Engineer: The target is a DUF1540 domain-containing protein from Eubacteriales.

Target sequence: MPKVSCSVESCYYNNSSVCQAEKLQVGGEGASITEATYCESYTSKQNARNAIEQVGYPGQTETICCDVNTCMYNSGWKCSLNEIEISSLCNVSNYAHTDCLSFERNS

Starting minibinder sequence: DLADRITVTLDGERRTFPAGDPRLEAIIERKLRRHGRPAFLAEKILATLRANRAFSSIASPSERRLIARHLKRSIADWARLLQ

Backbone model:
């Protein structure tokens, strides 16, 4: 089971800096730098409280899906790492403000 | 102290800047236009520059360690992009 460390404490799925989304989706197709990646699964705690059927319950992360085709760890649209880190250097109000710190550009 | 200087190539000329130089945002944005540019990207690049300039004033050891890891990754990417 992969582990996702996450410093984005405003996210509904963050439990003590560990992600509880069963299927995590990382976005940023064509990214050349970390700032161009993001966690598409980011859900604010306020939005989760207001959502009825579109927010999955927290659970053990089973899969890391990834659209970042420029990342050397992207294999078959999934992350091949057993552990990744999600973080942000700005105030997070939506998924685009997050970063995948494990991103590393292939040539 | 993280990467102190960043080297870029503009119009075939190499330029080296202190990592805190406020001109880096425009330079990185120009380079990124060749690769497509999401609307949020300028905001995140600016946040990285601000975090780098403010790094030495962060009192919390755990916050400092996390931010340092993030800055090192971002600056390494920029160095690679700008070669």
């Amino acid at each position: 089971m992969p582990k996702v460390s996450c410093s984005v404490e405003s996210c509904y799925y963050n439990n003590s800096s560990v992600c509880q989304a069963e299927k995590l989706q990382v976005g940023g197709e064509g990214a050349s730098i970390t700032e161009a990646t993001y966690c598409e699964s980011y859900t604010s705690k306020q939005n989760a409280r207001n959502a009825i059927e579109q927010v999955g319950y927290p659970g053990q992360t089973e899969t890391i899906c990834c659209d970042v085709n420029t990342c050397m760890y992207n294999s078959g649209w999934k992350c091949s790492l057993n552990e990744i880190e999600i973080s942000s250097l700005c105030n997070v109000s939506n998924y685009a403000h997050t970063d995948c710190l494990s991103f590393e550009r292939n040539s | 102290d993280l990467a102190d200087r960043i080297t870029v190539t503009l119009d075939g000329e190499r330029r080296t800047f202190p990592a805190g130089d406020p001109r880096l945002e425009a330079i990185i944005e120009r380079k990124l236009r060749r690769h497509g540019r999401p609307a949020f990207l300028a905001e995140k690049i600016l946040a990285t520059l601000r975090a780098n300039r403010a790094f030495s004033s962060i009192a919390s050891p755990s916050e400092r360690r996390l931010i340092a890891r993030h800055l090192k990754r971002s600056i390494a990417d920029w160095a690679r992009l700008l070669q």

Analyst: Every structure and effect discussed here is predicted, and none comes from a binding measurement.

Engineer: Suppose the binder gets L to R at position 66, where the leucine in helix 3 rests against target S7. Is that an upgrade?

Analyst: Yes, a predicted upgrade, and this becomes the parent sequence. The arginine keeps that contact and hydrogen bonds to target S7, S87 and the S88 backbone. Its long, polar side chain probably suits this serine-rich patch better than leucine does.

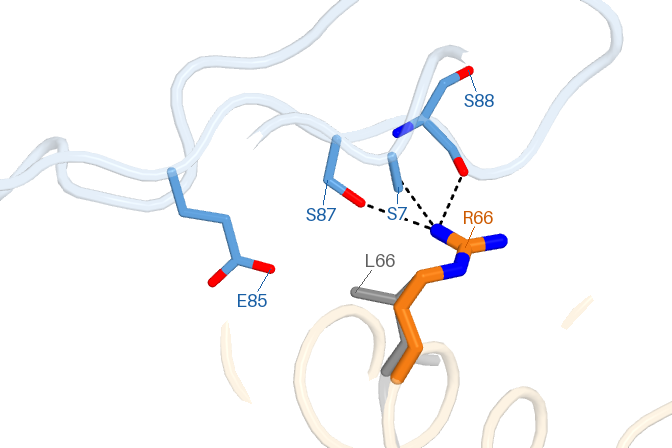
L to R at position 66 beside target S7, E85, S87 and S88, with the old side chain gray, the new one orange and target residues blue. Here and below, any dashes link polar atoms that lie close in one sampled model; the text counts only contacts that most of the models share.

Engineer: Does a design with L to Y at position 41, H to F at 70 and D to N at 77 outperform the parent sequence? Binder L41 touches target I33, E35 and A36, while binder H70 hydrogen bonds to target S87 and D99, and binder D77 to target T34.

Analyst: No, it is predicted to underperform badly, with no reliable bound arrangement. Phenylalanine cannot make the histidine's hydrogen bonds, though any of the three substitutions could be responsible.

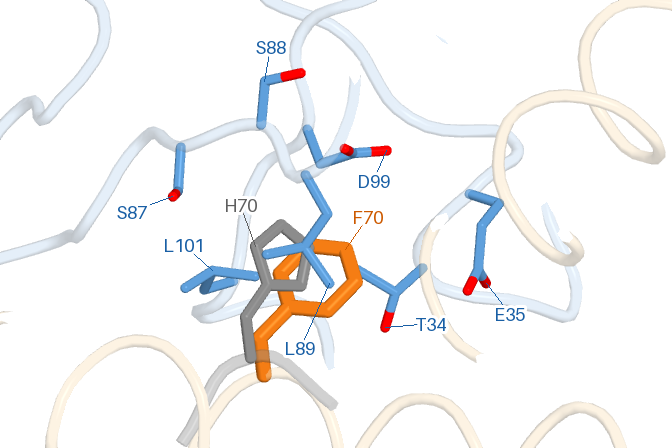
H to F at position 70 among target S87, S88, L89, D99 and L101.

Engineer: Take F to I at position 40, T to D at 48 and D to S at 77. The phenylalanine lies against target Y38 and A96, the threonine hydrogen bonds to target E35, and the aspartate to target T34. Does modelled binding weaken or strengthen?

Analyst: Predicted binding weakens sharply, and the binder cannot be placed with confidence. An acid at 48 may repel target E35, but that effect is not isolated.

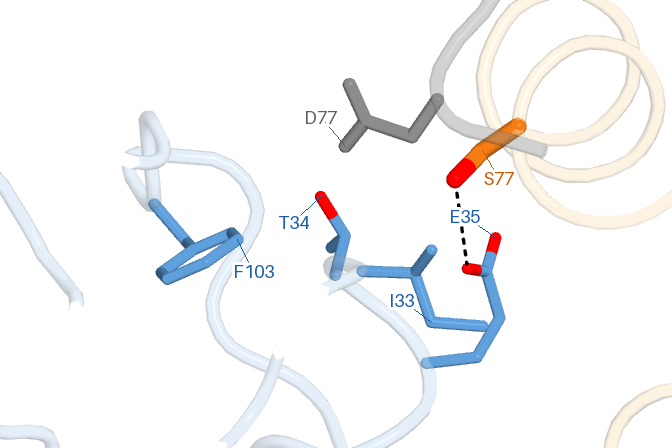
D to S at position 77 near target I33, T34, E35 and F103.

Engineer: Is the target expected to be held more firmly with A to P at position 47, S to T at 74 and D to N at 77? The alanine grazes target L89 and C90, while the serine and aspartate hydrogen bond to target E35 and T34, respectively.

Analyst: No, far less firmly in the prediction. The proline sits against target L89 and C90, the threonine against T34 and E35, and the asparagine against I33, but both hydrogen bonds disappear. Their loss could matter, as could proline straining helix 2.

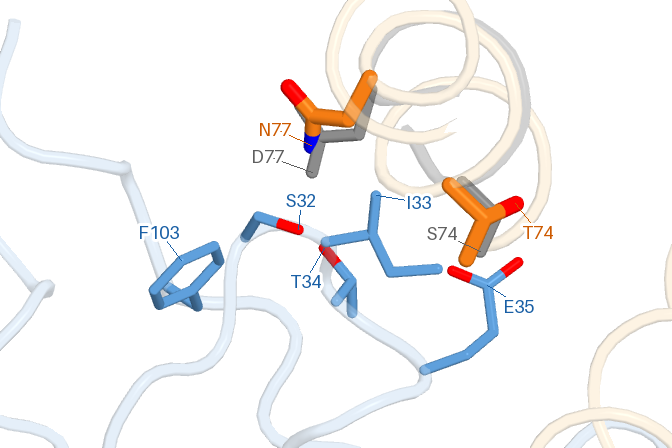
D to N at position 77 and S to T at 74 beside target I33, T34 and E35.

Engineer: With only S to A at position 74, replacing the serine bonded to target E35, is the binder predicted to be stronger or weaker?

Analyst: Much weaker, as modelled. Alanine hardly reaches target E35. Since only a hydroxyl is removed, its hydrogen bond appears important.

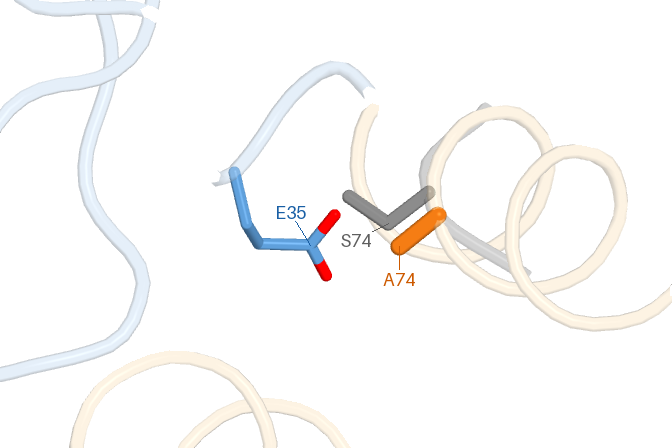
S to A at position 74 opposite target E35.

Engineer: Comment on whether K to H at position 44, D to R at 77 and R to F at 80 favour computed binding. The lysine forms a salt bridge with target D99 and hydrogen bonds to the target backbone at E35, T37, A96 and T98. The aspartate contacts target I33 and T34, and binder R80 skims target R105.

Analyst: They strongly disfavour predicted binding, leaving no dependable complex. Histidine is shorter than lysine and mostly neutral, so it probably cannot sustain that network, although the other substitutions may contribute.

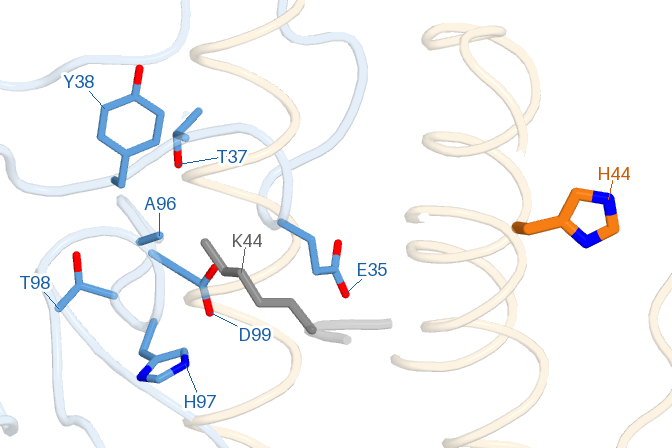
K to H at position 44, overlaid on the earlier pose, with target E35, T37, A96, T98 and D99.

Engineer: Suppose I to T at position 45 goes in, where the isoleucine leans on target I33 and E35. Is that an upgrade?

Analyst: No, a large predicted downgrade. Threonine makes no lasting target contact, and binder F40 loses target Y38. The larger hydrophobic side chain probably helps seat helix 2.

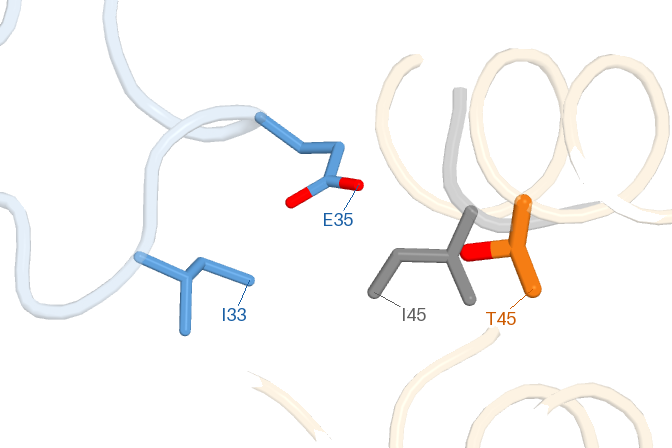
I to T at position 45 near target I33 and E35.

Engineer: Does L to V at position 41 with T to S at 48 outperform the parent sequence? The leucine touches target I33, E35 and A36; the threonine bonds to target E35 and touches L89.

Analyst: Yes, it is predicted to outperform, and both substitutions carry forward. Valine keeps only target A36, and serine just brushes L89. Binder R73 gains a hydrogen bond to target T34, while binder W78 loses one to target E35. Smaller side chains may let the helices settle differently, but the contacts do not clearly explain the gain.

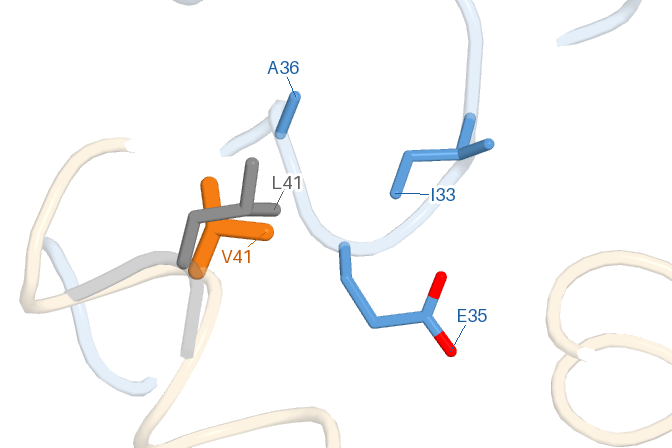
L to V at position 41 beside target I33, E35 and A36.

Engineer: Do R to A at position 33 and R to K at 66 weaken or strengthen predicted binding? Binder R33 has no stable target contact, while binder R66 bonds to target S7, S87 and S88.

Analyst: They greatly weaken computed binding, and no trustworthy placement emerges. Lysine may be unable to bridge the serines as arginine's broad tip does, though losing binder R33 could also affect the fold.

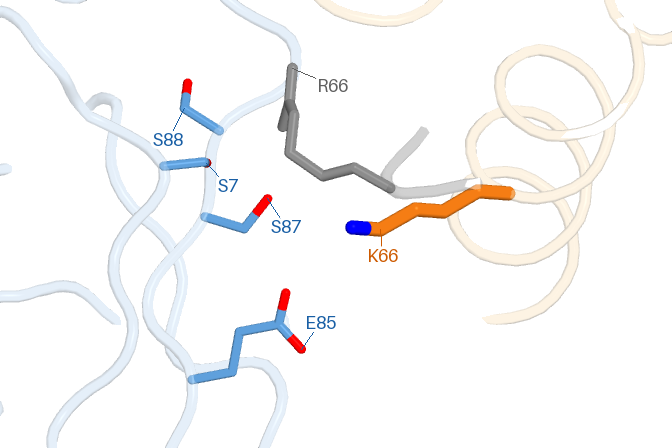
R to K at position 66, overlaid on the earlier pose, with target S7, E85, S87 and S88.

Engineer: Is the target predicted to be bound more firmly with F to M at position 40, K to E at 44 and A to H at 47? The phenylalanine contacts target A36, Y38 and A96, the lysine holds target D99 and the nearby backbone, and the alanine meets target C90.

Analyst: No, much less firmly by prediction, with no convincing bound structure. Reversing the charge beside target D99 is a plausible cause, inseparable here from the other two substitutions.

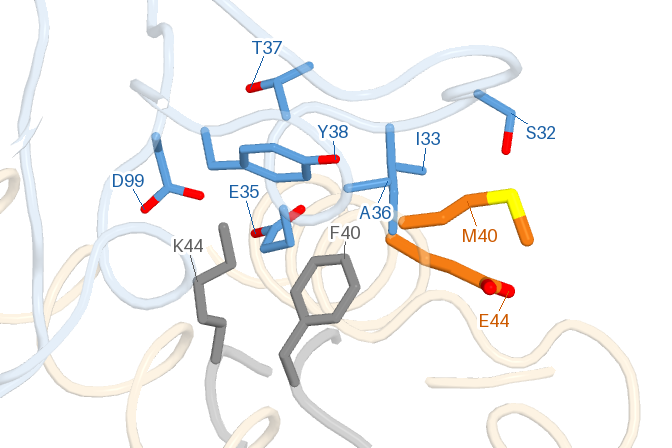
K to E at position 44 and F to M at 40, overlaid on the earlier pose, with target E35, A36, T37, Y38 and D99.

Engineer: Is A to H at position 47 alone, at that contact with target C90, predicted to give a stronger or weaker binder?

Analyst: A weaker one is expected. Histidine still touches target C90, but hydrogen bonds from binder E43 to target H97 and binder R73 to target T34 vanish. Its bulk may shift the interface.

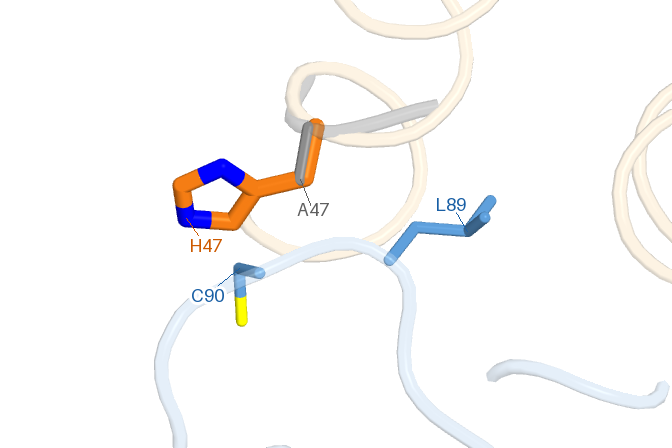
A to H at position 47 against target L89 and C90.

Engineer: Suppose a design has A to P at position 3, A to V at 19 and D to K at 77. Both alanines lie in loops without steady target contacts. The aspartate touches target I33, bonds to the T34 backbone and sits near the similarly negative E35. Is that an upgrade?

Analyst: Yes, a computed upgrade, and all three join the parent sequence. The lysine still touches target I33, hydrogen bonds to T34 and the F103 backbone, and forms a salt bridge with E104. Replacing repulsion with attraction is a likely explanation, though the loop substitutions, still off the interface, may contribute indirectly.

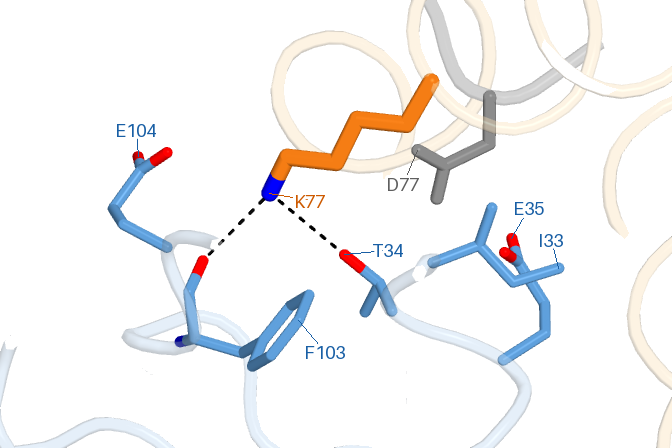
D to K at position 77 among target I33, T34, E35, F103 and E104.

Engineer: Does S to R at position 74, again replacing the hydroxyl bonded to target E35, outperform the parent sequence?

Analyst: No, it is predicted to fall far short. Arginine forms salt bridges with target E35 and D99 and a hydrogen bond to S87, yet binder R66 loses its bond to target S7. The large side chain may displace its neighbours at a cost its new contacts cannot repay.

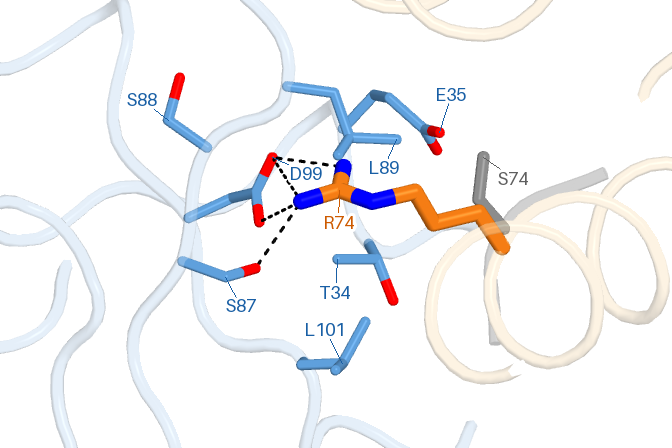
S to R at position 74 among target E35, S87, L89, D99 and L101.

Engineer: Do E to L at position 43, R to H at 69 and L to M at 71 beat the parent sequence? The glutamate hydrogen bonds to target H97, the arginine pairs with target E85, and the leucine contacts target L89.

Analyst: No, modelled binding is worse. The new leucine touches target C90 and H97 without the hydrogen bond, histidine trades the E85 salt bridge for a hydrogen bond, and methionine scarcely meets L89. Each could account for some of the loss.

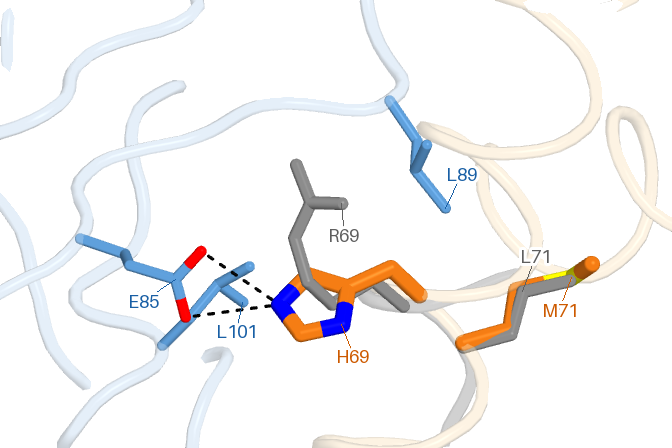
R to H at position 69 and L to M at 71 near target E85, L89 and L101.

Engineer: Does S to A at position 48 weaken or strengthen modelled binding? The serine only grazes target E35 and L89.

Analyst: It weakens predicted binding considerably. Alanine grazes the same residues, so local contacts do not explain this. Binder A47 loses target L89 and binder R73 loses its backbone bond to target T34, suggesting that the hydroxyl influences how the binder sits.

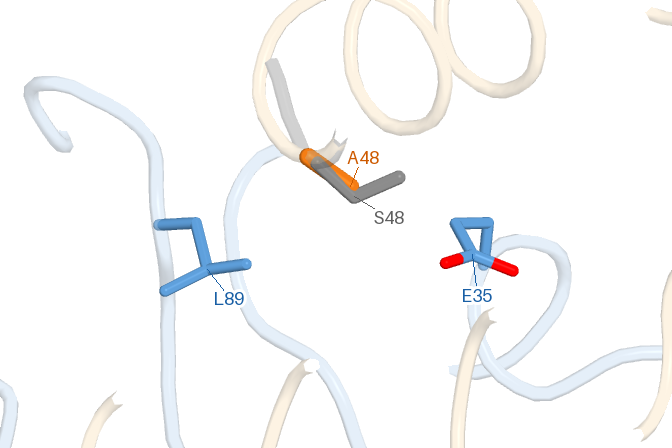
S to A at position 48 near target E35 and L89.

Engineer: Is the expected grip firmer with F to L at position 40 and R to L at 69? The phenylalanine rests on target Y38 and A96, and the arginine forms a salt bridge with target E85.

Analyst: No, the predicted grip is much looser. Binder L40 keeps only target A96, binder L69 hardly touches target E85, and binder E43 loses its bond to target H97. Losing both the aromatic contact and the charge pair probably hurts.

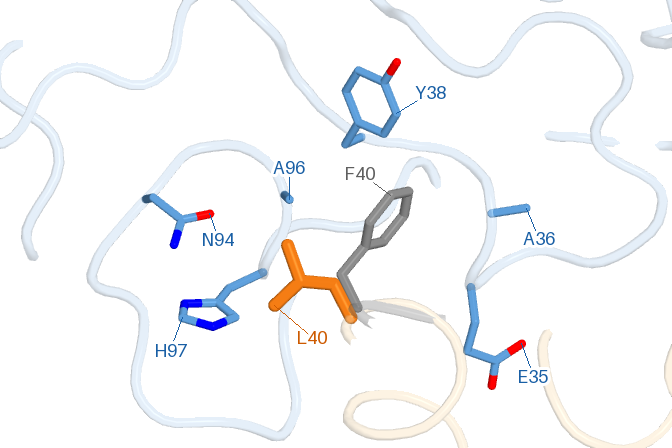
F to L at position 40 beside target Y38, N94, A96 and H97.

Engineer: With I to R at position 45 and A to E at 51, is the binder expected to be stronger or weaker? The isoleucine covers target I33 and E35, and the alanine touches target L89.

Analyst: Far weaker in the prediction, with no credible docking arrangement. Both substitutions put charges beside hydrophobic target residues, where shedding water is likely to be costly.

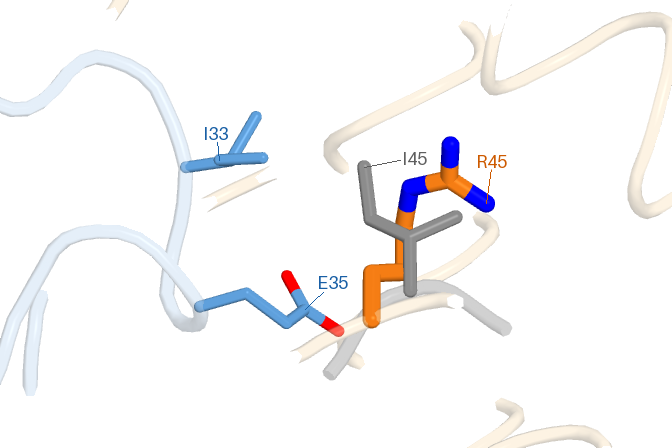
I to R at position 45 beside target I33 and E35.

Engineer: Comment on whether F to L at position 40 with A to T at 47 favours computed binding. The phenylalanine contacts target Y38 and A96, and the alanine now meets target L89.

Analyst: The pair disfavours predicted binding. Threonine touches target L89 and C90, but leucine again misses Y38, and binder E43 again loses its bond to target H97. New hydrogen bonds to target S32 and Y95 apparently do not compensate. The repeated losses suggest a role for the ring, though no design changes position 40 alone.

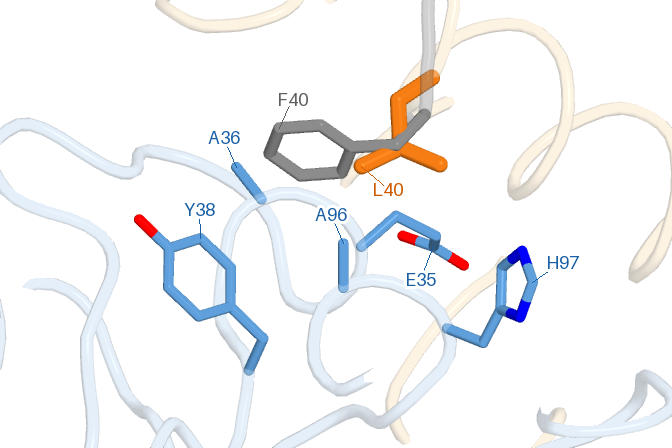
F to L at position 40 among target A36, Y38, A96 and H97.

Engineer: Suppose K to P at position 44 comes with K to Y at 77. The first lysine holds target D99 and the surrounding backbone, and the second engages target I33, T34, F103 and E104. Is that an upgrade?

Analyst: No, a severe predicted downgrade, without a reliable complex. Neither replacement can form a salt bridge, and proline may also distort helix 2.

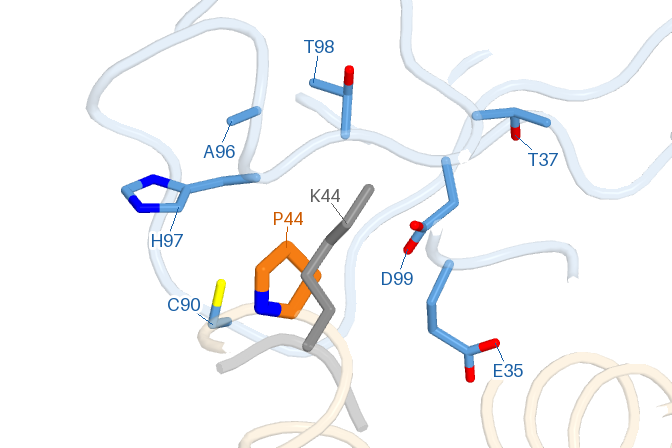
K to P at position 44 among target E35, T37, A96, T98 and D99.

Engineer: Which design is best overall?

Analyst: The one combining A to P at position 3, A to V at 19, L to V at 41, T to S at 48, L to R at 66 and D to K at 77. It is predicted to bind far better than the start, with a confidently modelled interface.

Final sequence: DLPDRITVTLDGERRTFPVGDPRLEAIIERKLRRHGRPAFVAEKILASLRANRAFSSIASPSERRRIARHLKRSIAKWARLLQ

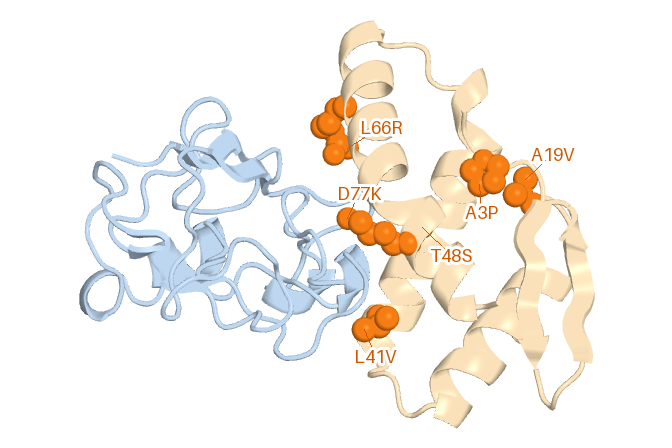
The whole final complex, with the target pale blue, the binder pale orange and side chains that differ from the start as orange spheres.

Engineer: What does this target want from a binder?

Analyst: The predictions favour two helices presenting well-placed basic and polar side chains. Binder K44 serves target D99 and the nearby backbone, binder R66 the target's serine patch, binder R69 target E85, and binder K77 target E104. Binder H70 and E43 add hydrogen bonds. Small hydroxyl-bearing residues are preferred at 48 and 74, with serine at 74 beating both alanine and arginine.

For packing, they favour isoleucine at 45 against target I33, probably phenylalanine at 40 against target Y38, and compact residues at 41, 47 and 51. Single substitutions support the preferences at 45, 47, 48, 66 and 74; the rest are inferred from combinations and contacts. The predictions argue against removing those hydroxyls, adding bulk at 47 or 74, replacing binder K44, or putting proline or buried, unpaired charges into helix 2.